The target is zinc finger CW-type PWWP domain protein 2 from ray-finned fish (Actinopteri), possibly only a portion of the full protein. Its binding site is extended, combining exposed strand edges with aromatic and aliphatic patches bordered by charged loops. The binder is a 74-residue miniprotein with three helices and a C-terminal strand.

Target sequence: MDLNASESEASYLMAKIWIQCDSQDCLKWRLVPHKDTIDLDRKKPWYCHMNQDPFYSHCSVPEEKFPNEADLREHGLKFVYSKLPVGSLVMIKASKWPRWPAILCPDPCSGNYLHFGLDGHIEEYHAEFLGNPHSRFWASVKHIDHFHIPTVEVGLHK

Starting design: MAGILYKNLNLLERNRERYDELFKKFFPESFEGIEELLELFGDDEEFALEKFAEVVAEELPQPEEEEAVLVPIP

Predicted starting complex, target first:
Amino acid sequence: MDLNASESEASYLMAKIWIQCDSQDCLKWRLVPHKDTIDLDRKKPWYCHMNQDPFYSHCSVPEEKFPNEADLREHGLKFVYSKLPVGSLVMIKASKWPRWPAILCPDPCSGNYLHFGLDGHIEEYHAEFLGNPHSRFWASVKHIDHFHIPTVEVGLHK
Amino acid sequence: MAGILYKNLNLLERNRERYDELFKKFFPESFEGIEELLELFGDDEEFALEKFAEVVAEELPQPEEEEAVLVPIP
């Protein structure tokens, strides 16, 4: 593998984000430059024809083939999987504060919602506290609980 | 840095106002002054937070898939 070509392709792949067409007859996933998503109104539906890439701007076009793991490794890339997707409601114990609910979301400055440690494992999530104002911060995974329990035990929490 | 990440972003943005409505229902005083009230919170608030989370899980659509994030190999 040519290292210069690999770095070029790695940069290209890392600049993309998946968006799903909201047409019920389509629902295809499109790779869109992250920069093109910054000004989208995410409360409104998105459709293939809104894609700025003319090769993938129509519902009739098949989904772009994404490199498999072997191809990604050739470009110096890998997938890391998070069990806490964007939009997860979590409880965060920050320093001397009580546990407080927050929503995992991208940092608007970087566009990332994950930070990785030196060993390649997820070390921090970006979160926004519920309430007013919606304070943002990077929380260590050690301080995050996610809600697994639909049932609450009466009395023992007091 | 970016990855295959954001199918859940549309869900999050559609849910934001609903999160605020539900949170305000459970914690009306806290909604407007969270930084001041965080210094006052104790165990009673922990129980209420658990109930709030339970309601959110039942009333709002939740993210359904793992996020796959593309990163450089060290």

All structures and binding outcomes here are computed predictions, untested by experiment. Each trial modifies the working design, the best so far, and is compared with it. Residues belong to the binder unless assigned to the target.

## Trial 1

In p.Asp43Glu/p.Val56Leu/p.Val71Leu, the original Asp43 has no steady contact and Val56, also in helix 3, rests on target Leu89. Val71, in the strand, pairs its backbone with target Lys78 and touches that residue and Phe116. The variant comes out behind in the prediction. Leu56 adds target Phe147, while Leu71 trades packing on target Lys78 for Val80. Beta-branched valine may suit the strand better, although no change is isolated.

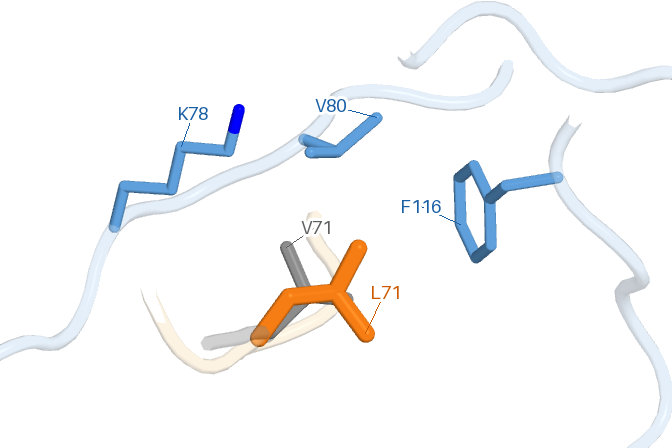
p.Val71Leu beside target Lys78, Val80 and Phe116, with the old side chain gray, the new one orange and target residues blue. These views use one predicted model apiece and draw its polar contacts as dashes; the text goes by what most predictions agree on, which may be fewer bonds.

## Trial 2

The changes are p.Ala2Thr/p.Phe23Trp/p.Phe52Ser. Ala2 is peripheral; Phe23 in helix 1 covers target Trp100, Pro101, Leu130 and Gly131, and Phe52 in helix 3 meets target Leu89 and Leu130. Predicted affinity falls sharply, and no reliable binding arrangement emerges. Enlarging one phenylalanine while removing the other may disrupt their shared hydrophobic patch.

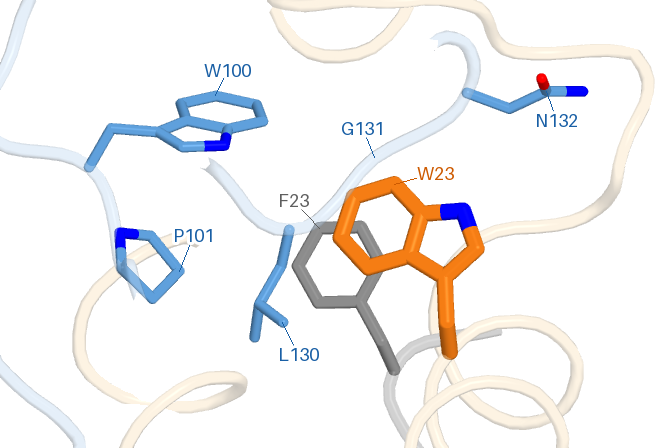
p.Phe23Trp with target Trp100, Pro101, Leu130, Gly131 and Asn132.

## Trial 3

p.Glu32Lys reverses the charge of a loop residue that grazes target Asn132. Predicted affinity rises, and the change is kept. Lys32 has no lasting partner, and small shifts elsewhere do not explain the gain.

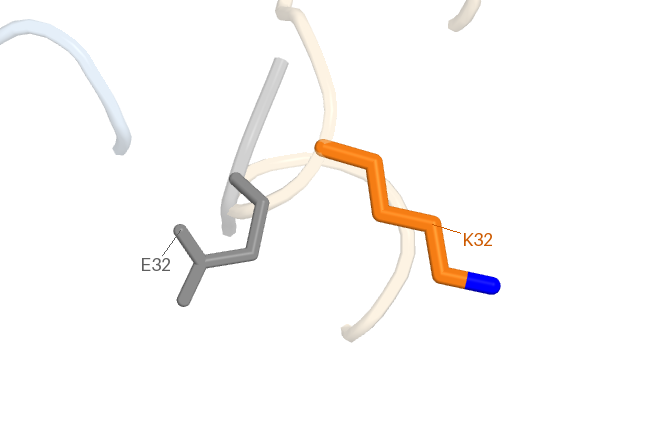
p.Glu32Lys, with the old binder overlaid on the new pose and no target residue near enough to draw.

## Trial 4

p.Phe23Ser/p.Phe31Tyr/p.Val71Phe alters Phe23, lying on target Trp100, Leu130 and Gly131; loop residue Phe31, bound to target Asn132; and Val71, touching target Lys78, Val80 and Phe116. The set is predicted to impair binding severely. The binder shifts: Ser23 retains only target Gly131, Tyr31 scarcely reaches the target, and Phe71 loses target Phe116. Reduced hydrophobic coverage is a plausible cause.

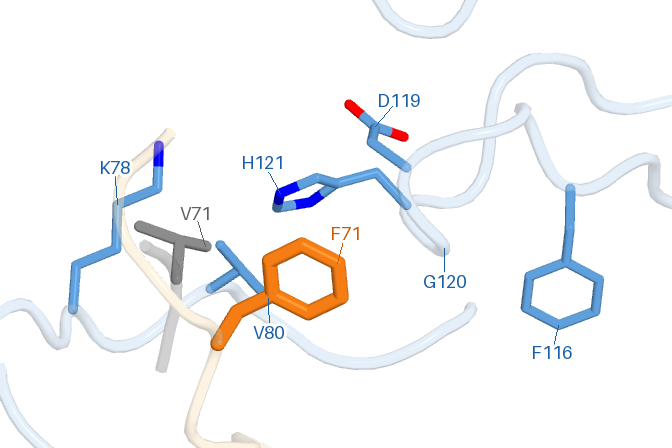
p.Val71Phe with target Lys78, Val80, Phe116 and nearby residues.

## Trial 5

Before p.Asn10Arg/p.Ala57Asp/p.Val69Ile, Asn10 in helix 1 hydrogen-bonds to the backbone of target Arg42, and Ala57 in helix 3 touches target His148. Val69 pairs with target Val80 and contacts Leu114. The variant comes out ahead in the prediction and becomes the working design. Arg10 adds a salt bridge to target Asp22 and a hydrogen bond to the target's Lys44 backbone. Asp57 moves to target Ile149, and Ile69 also reaches target Phe116. Charge pairing and fuller packing may both contribute.

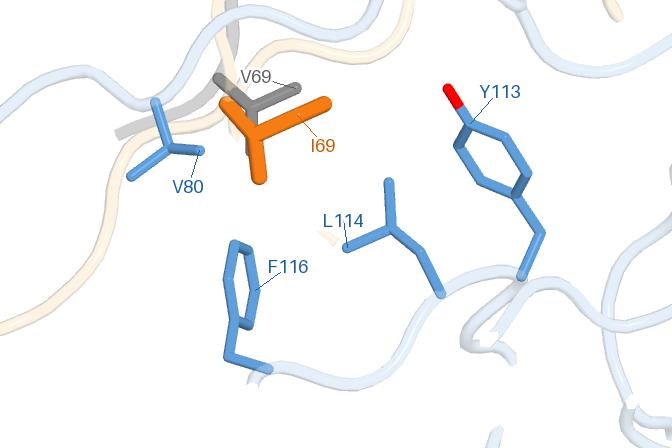
p.Val69Ile with target Val80, Tyr113, Leu114 and Phe116.

## Trial 6

p.Phe31Met replaces a ring that now only brushes target Asn132. Predicted affinity is essentially unchanged, and the working design stands. Met31 hydrogen-bonds to target Asn132 through its backbone, suggesting that the ring matters little here.

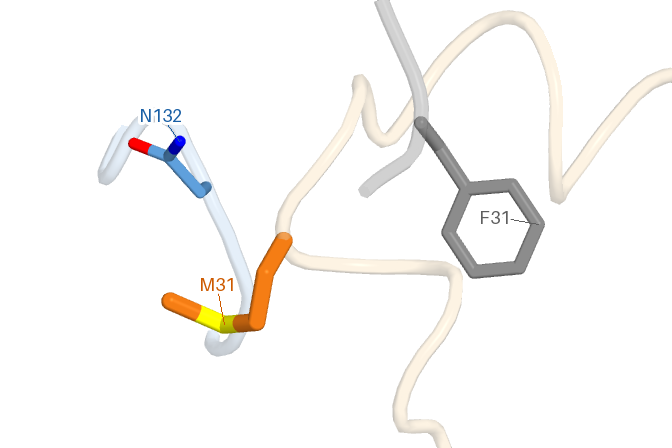
p.Phe31Met near target Asn132, with the old binder overlaid on the new pose.

## Trial 7

Loop residue Phe41, changed by p.Phe41Leu, lies against target Pro98 and Trp100. Predicted affinity decreases. Leucine keeps both partners, so the contacts offer no direct explanation, though a flat ring may fit proline and tryptophan more closely.

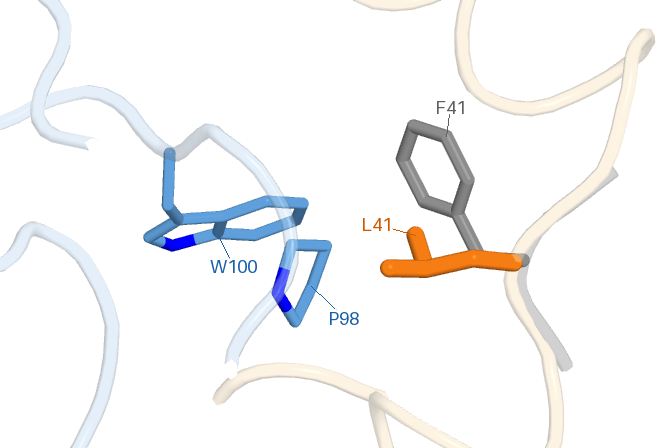
p.Phe41Leu with target Pro98 and Trp100.

## Trial 8

p.Asn8Met/p.Phe41Met/p.Ile73Val involves Asn8, at the fringe of target Pro85 and Val86; Phe41, on target Pro98 and Trp100; and Ile73, just past the strand, on target Arg73, Gly76, Leu77 and Lys78. The variant comes out far behind in the prediction. Both methionines keep their predecessors' partners, but Val73 loses target Arg73. The shorter side chain and the missing ring at 41 could each be costly.

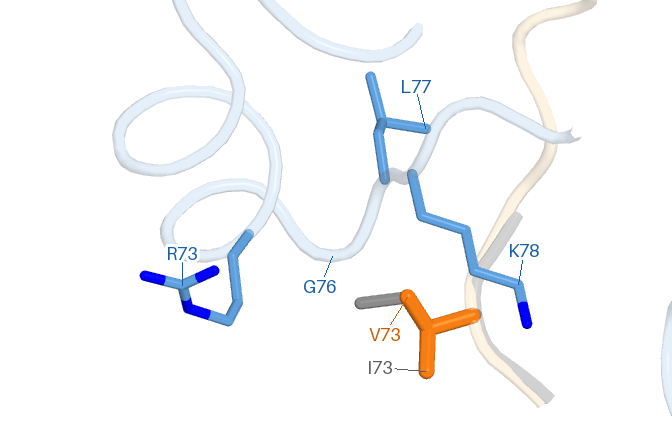
p.Ile73Val with target Arg73, Gly76, Leu77 and Lys78.

## Trial 9

p.Met1Asp acts on the N-terminal residue, which touches target Asn112, Tyr113 and Leu114 and forms a backbone hydrogen bond to target His34. The change is predicted to impair binding. Asp1 makes no stable contact, and Ile4 and Leu5 release target Trp18. A short, charged side chain probably anchors this end poorly.

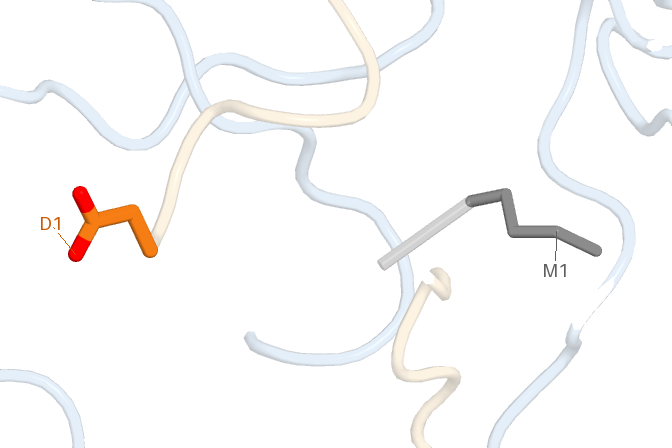
p.Met1Asp, with the old binder overlaid on the new pose and no target residue within drawing range.

## Trial 10

The change p.Tyr6Val falls in helix 1, where Tyr6 spans target Ile19, Thr37, Leu40 and Arg42 and pairs its backbone with target Trp18. Predicted affinity falls. Val6 keeps the pairing and gains target Ile17 but loses Leu40 and Arg42, apparently being too short to cover the patch.

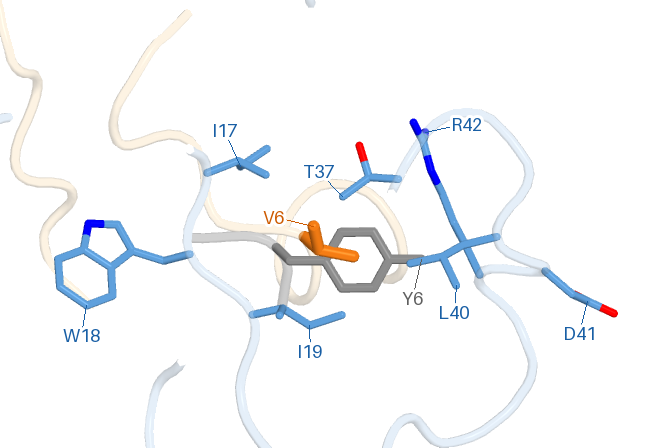
p.Tyr6Val with target Ile17, Trp18, Ile19, Thr37, Leu40 and Arg42.

## Trial 11

In p.Ile34Lys/p.Gln62Glu/p.Glu67Ser, Ile34 of helix 2 starts against target Trp97, and loop residue Gln62 skims target Leu89. Glu67, in the strand, pairs with target Ser82, touches Pro85 and hydrogen-bonds to Val86 and Tyr113. Predicted affinity decreases steeply. Lys34 and Glu62 make only marginal contact, and Ser67 loses the bonds to target Val86 and Tyr113. Weaker packing and lost hydrogen bonds may share responsibility.

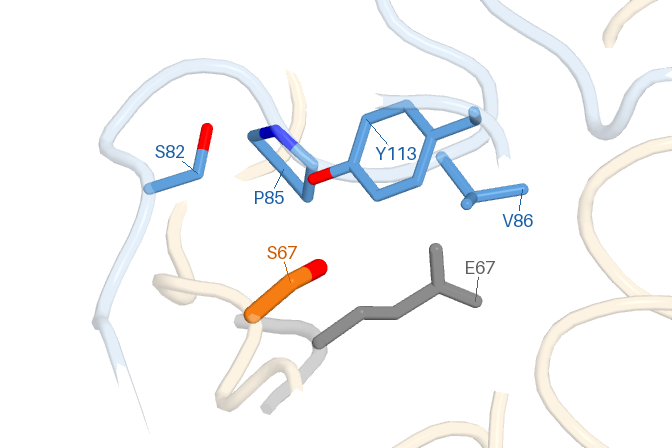
p.Glu67Ser with target Ser82, Pro85, Val86 and Tyr113.

## Trial 12

p.Gly3Asn/p.Tyr19Gly/p.Glu54Lys replaces Gly3, loosely beside target Lys16 and Trp18; Tyr19 in helix 1, on target Leu89, Ile103 and Leu130; and Glu54 in helix 3, which has no steady partner. The set is predicted to improve binding and is carried forward. Asn3 pairs its backbone with target Lys16 and rests on Trp18, while Gly19 and Lys54 lack stable contacts. Firmer N-terminal attachment may outweigh the lost tyrosine, but the contributions cannot be separated.

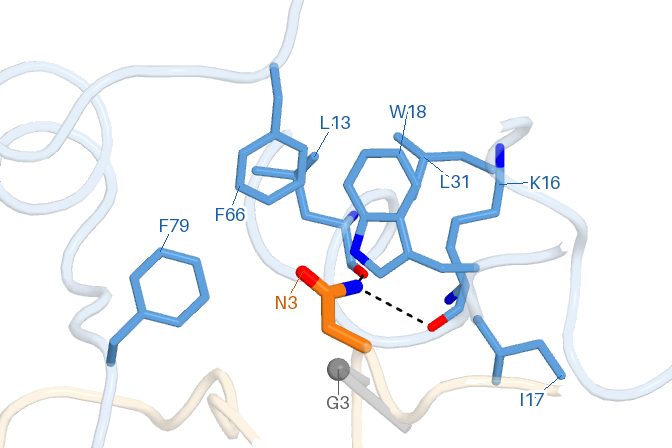
p.Gly3Asn with target Lys16, Ile17, Trp18 and surrounding residues.

## Trial 13

The changes are p.Leu37Met/p.Gln62Glu/p.Ile73Val. Leu37 in helix 2 touches target Trp100, Gln62 now hydrogen-bonds to the target's Leu89 backbone, and Ile73 contacts target Arg73 and Gly76 through Lys78. Predicted affinity falls markedly. The binder repositions; Met37 adds target Trp97, but Glu62 detaches and Val73 again loses target Arg73. Glutamate lacks glutamine's side-chain hydrogen-bond donor, which may contribute.

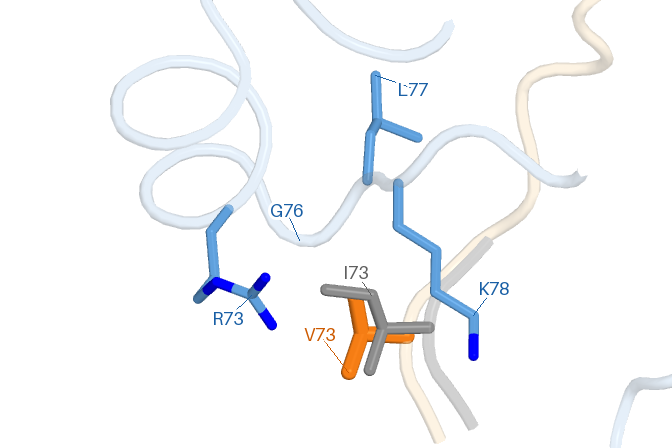
p.Ile73Val alongside target Arg73, Gly76, Leu77 and Lys78.

## Trial 14

p.Asn15Glu/p.Pro61Leu/p.Glu67Gln alters Asn15 in helix 1 and loop residue Pro61, both lightly touching target Leu89, and Glu67, bonded to target Ser82, Val86 and Tyr113. The variant comes out well behind in the prediction. Glu15 only grazes target Ile103, Leu61 has no steady contact, and Gln67 loses the bond to target Tyr113. That bond may need a carboxylate, though removing proline could also loosen the loop.

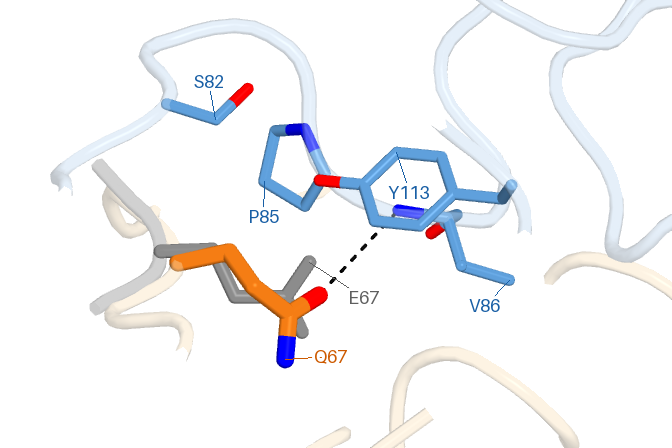
p.Glu67Gln with target Ser82, Pro85, Val86 and Tyr113.

## Trial 15

Before p.Met1Tyr/p.Leu12Met/p.Pro63Asn, Met1 touches target Asn112, Leu12 in helix 1 meets target Ile103 and Cys105, and loop residue Pro63 sits on target Pro85, Gly87 and Ser88. Predicted affinity decreases. Tyr1 moves to target His34, Pro106 and Gly111, Met12 trades target Ile103 for Gly87 and Pro106, and Asn63 largely disengages. The new contacts may not make up for proline's packing and rigidity.

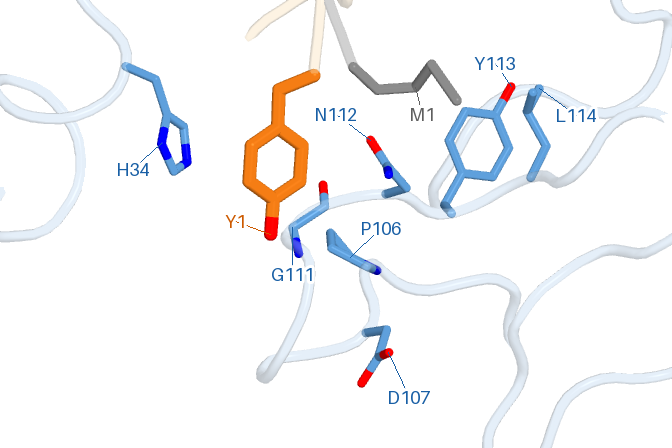
p.Met1Tyr with target His34, Pro106, Gly111, Asn112 and neighboring residues.

## Trial 16

p.Glu66Arg reverses the charge just before the strand, where Glu66 lies against target Ser82 and Lys83. The change is predicted to impair binding. Arg66 instead pairs its backbone with target Gln20 and forms a salt bridge to Asp22, while Asn3 loses target Trp18. Repulsion from target Lys83 may draw the loop away from its original seat.

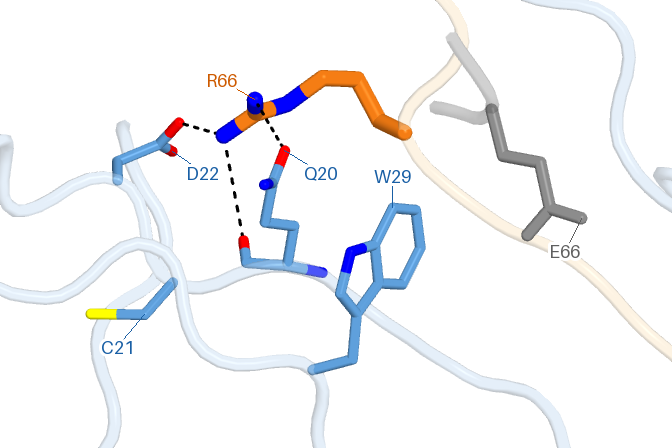
p.Glu66Arg with target Gln20, Cys21, Asp22 and Trp29, the old binder overlaid on the new pose.

## Final design and preferences of the target

The best design comes from trial 12 and retains the changes of trials 3 and 5. It comes out far ahead of the start in the prediction, with a confidently modelled interface.

Final design: MANILYKNLRLLERNRERGDELFKKFFPESFKGIEELLELFGDDEEFALEKFAKVVDEELPQPEEEEAILVPIP

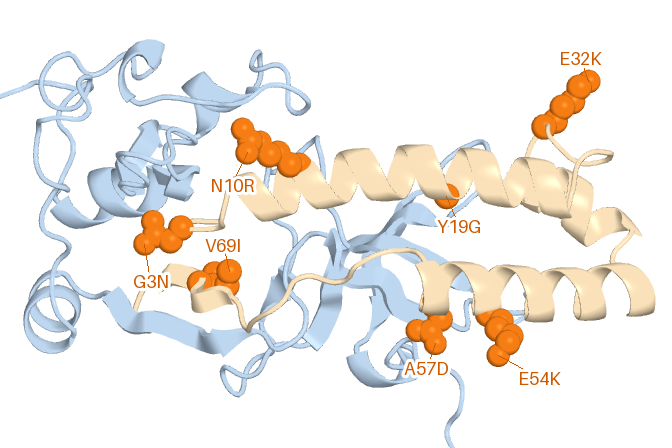
The final complex, with the target pale blue, the binder pale orange and side chains differing from the start as orange spheres.

The predictions favor backbone pairing at both ends of the binder: residues 3, 4 and 6 with target Lys16 and Trp18, and residues 67, 69, 71 and 73 with target Ser82, Val80, Lys78 and Gly76. The C-terminal stretch appears to suit beta-branched Ile69, Val71 and Ile73. Between the ends, Phe23, Ile34, Phe41 and Phe52 provide hydrophobic cover for the target surface around Trp97, Pro98, Trp100 and Leu130. Favored polar partners include Arg10 for target Asp22, Gln62 for the target's Leu89 backbone and Glu67 for target Tyr113.

Single changes argue against aspartate at 1, valine in place of the large Tyr6, leucine in place of aromatic Phe41, and arginine at 66, whereas position 31 tolerates methionine and 32 favors lysine over glutamate. Shortening Ile73 or replacing Phe23, Pro63 or Glu67 also looks unfavorable, but that evidence comes only from combined changes.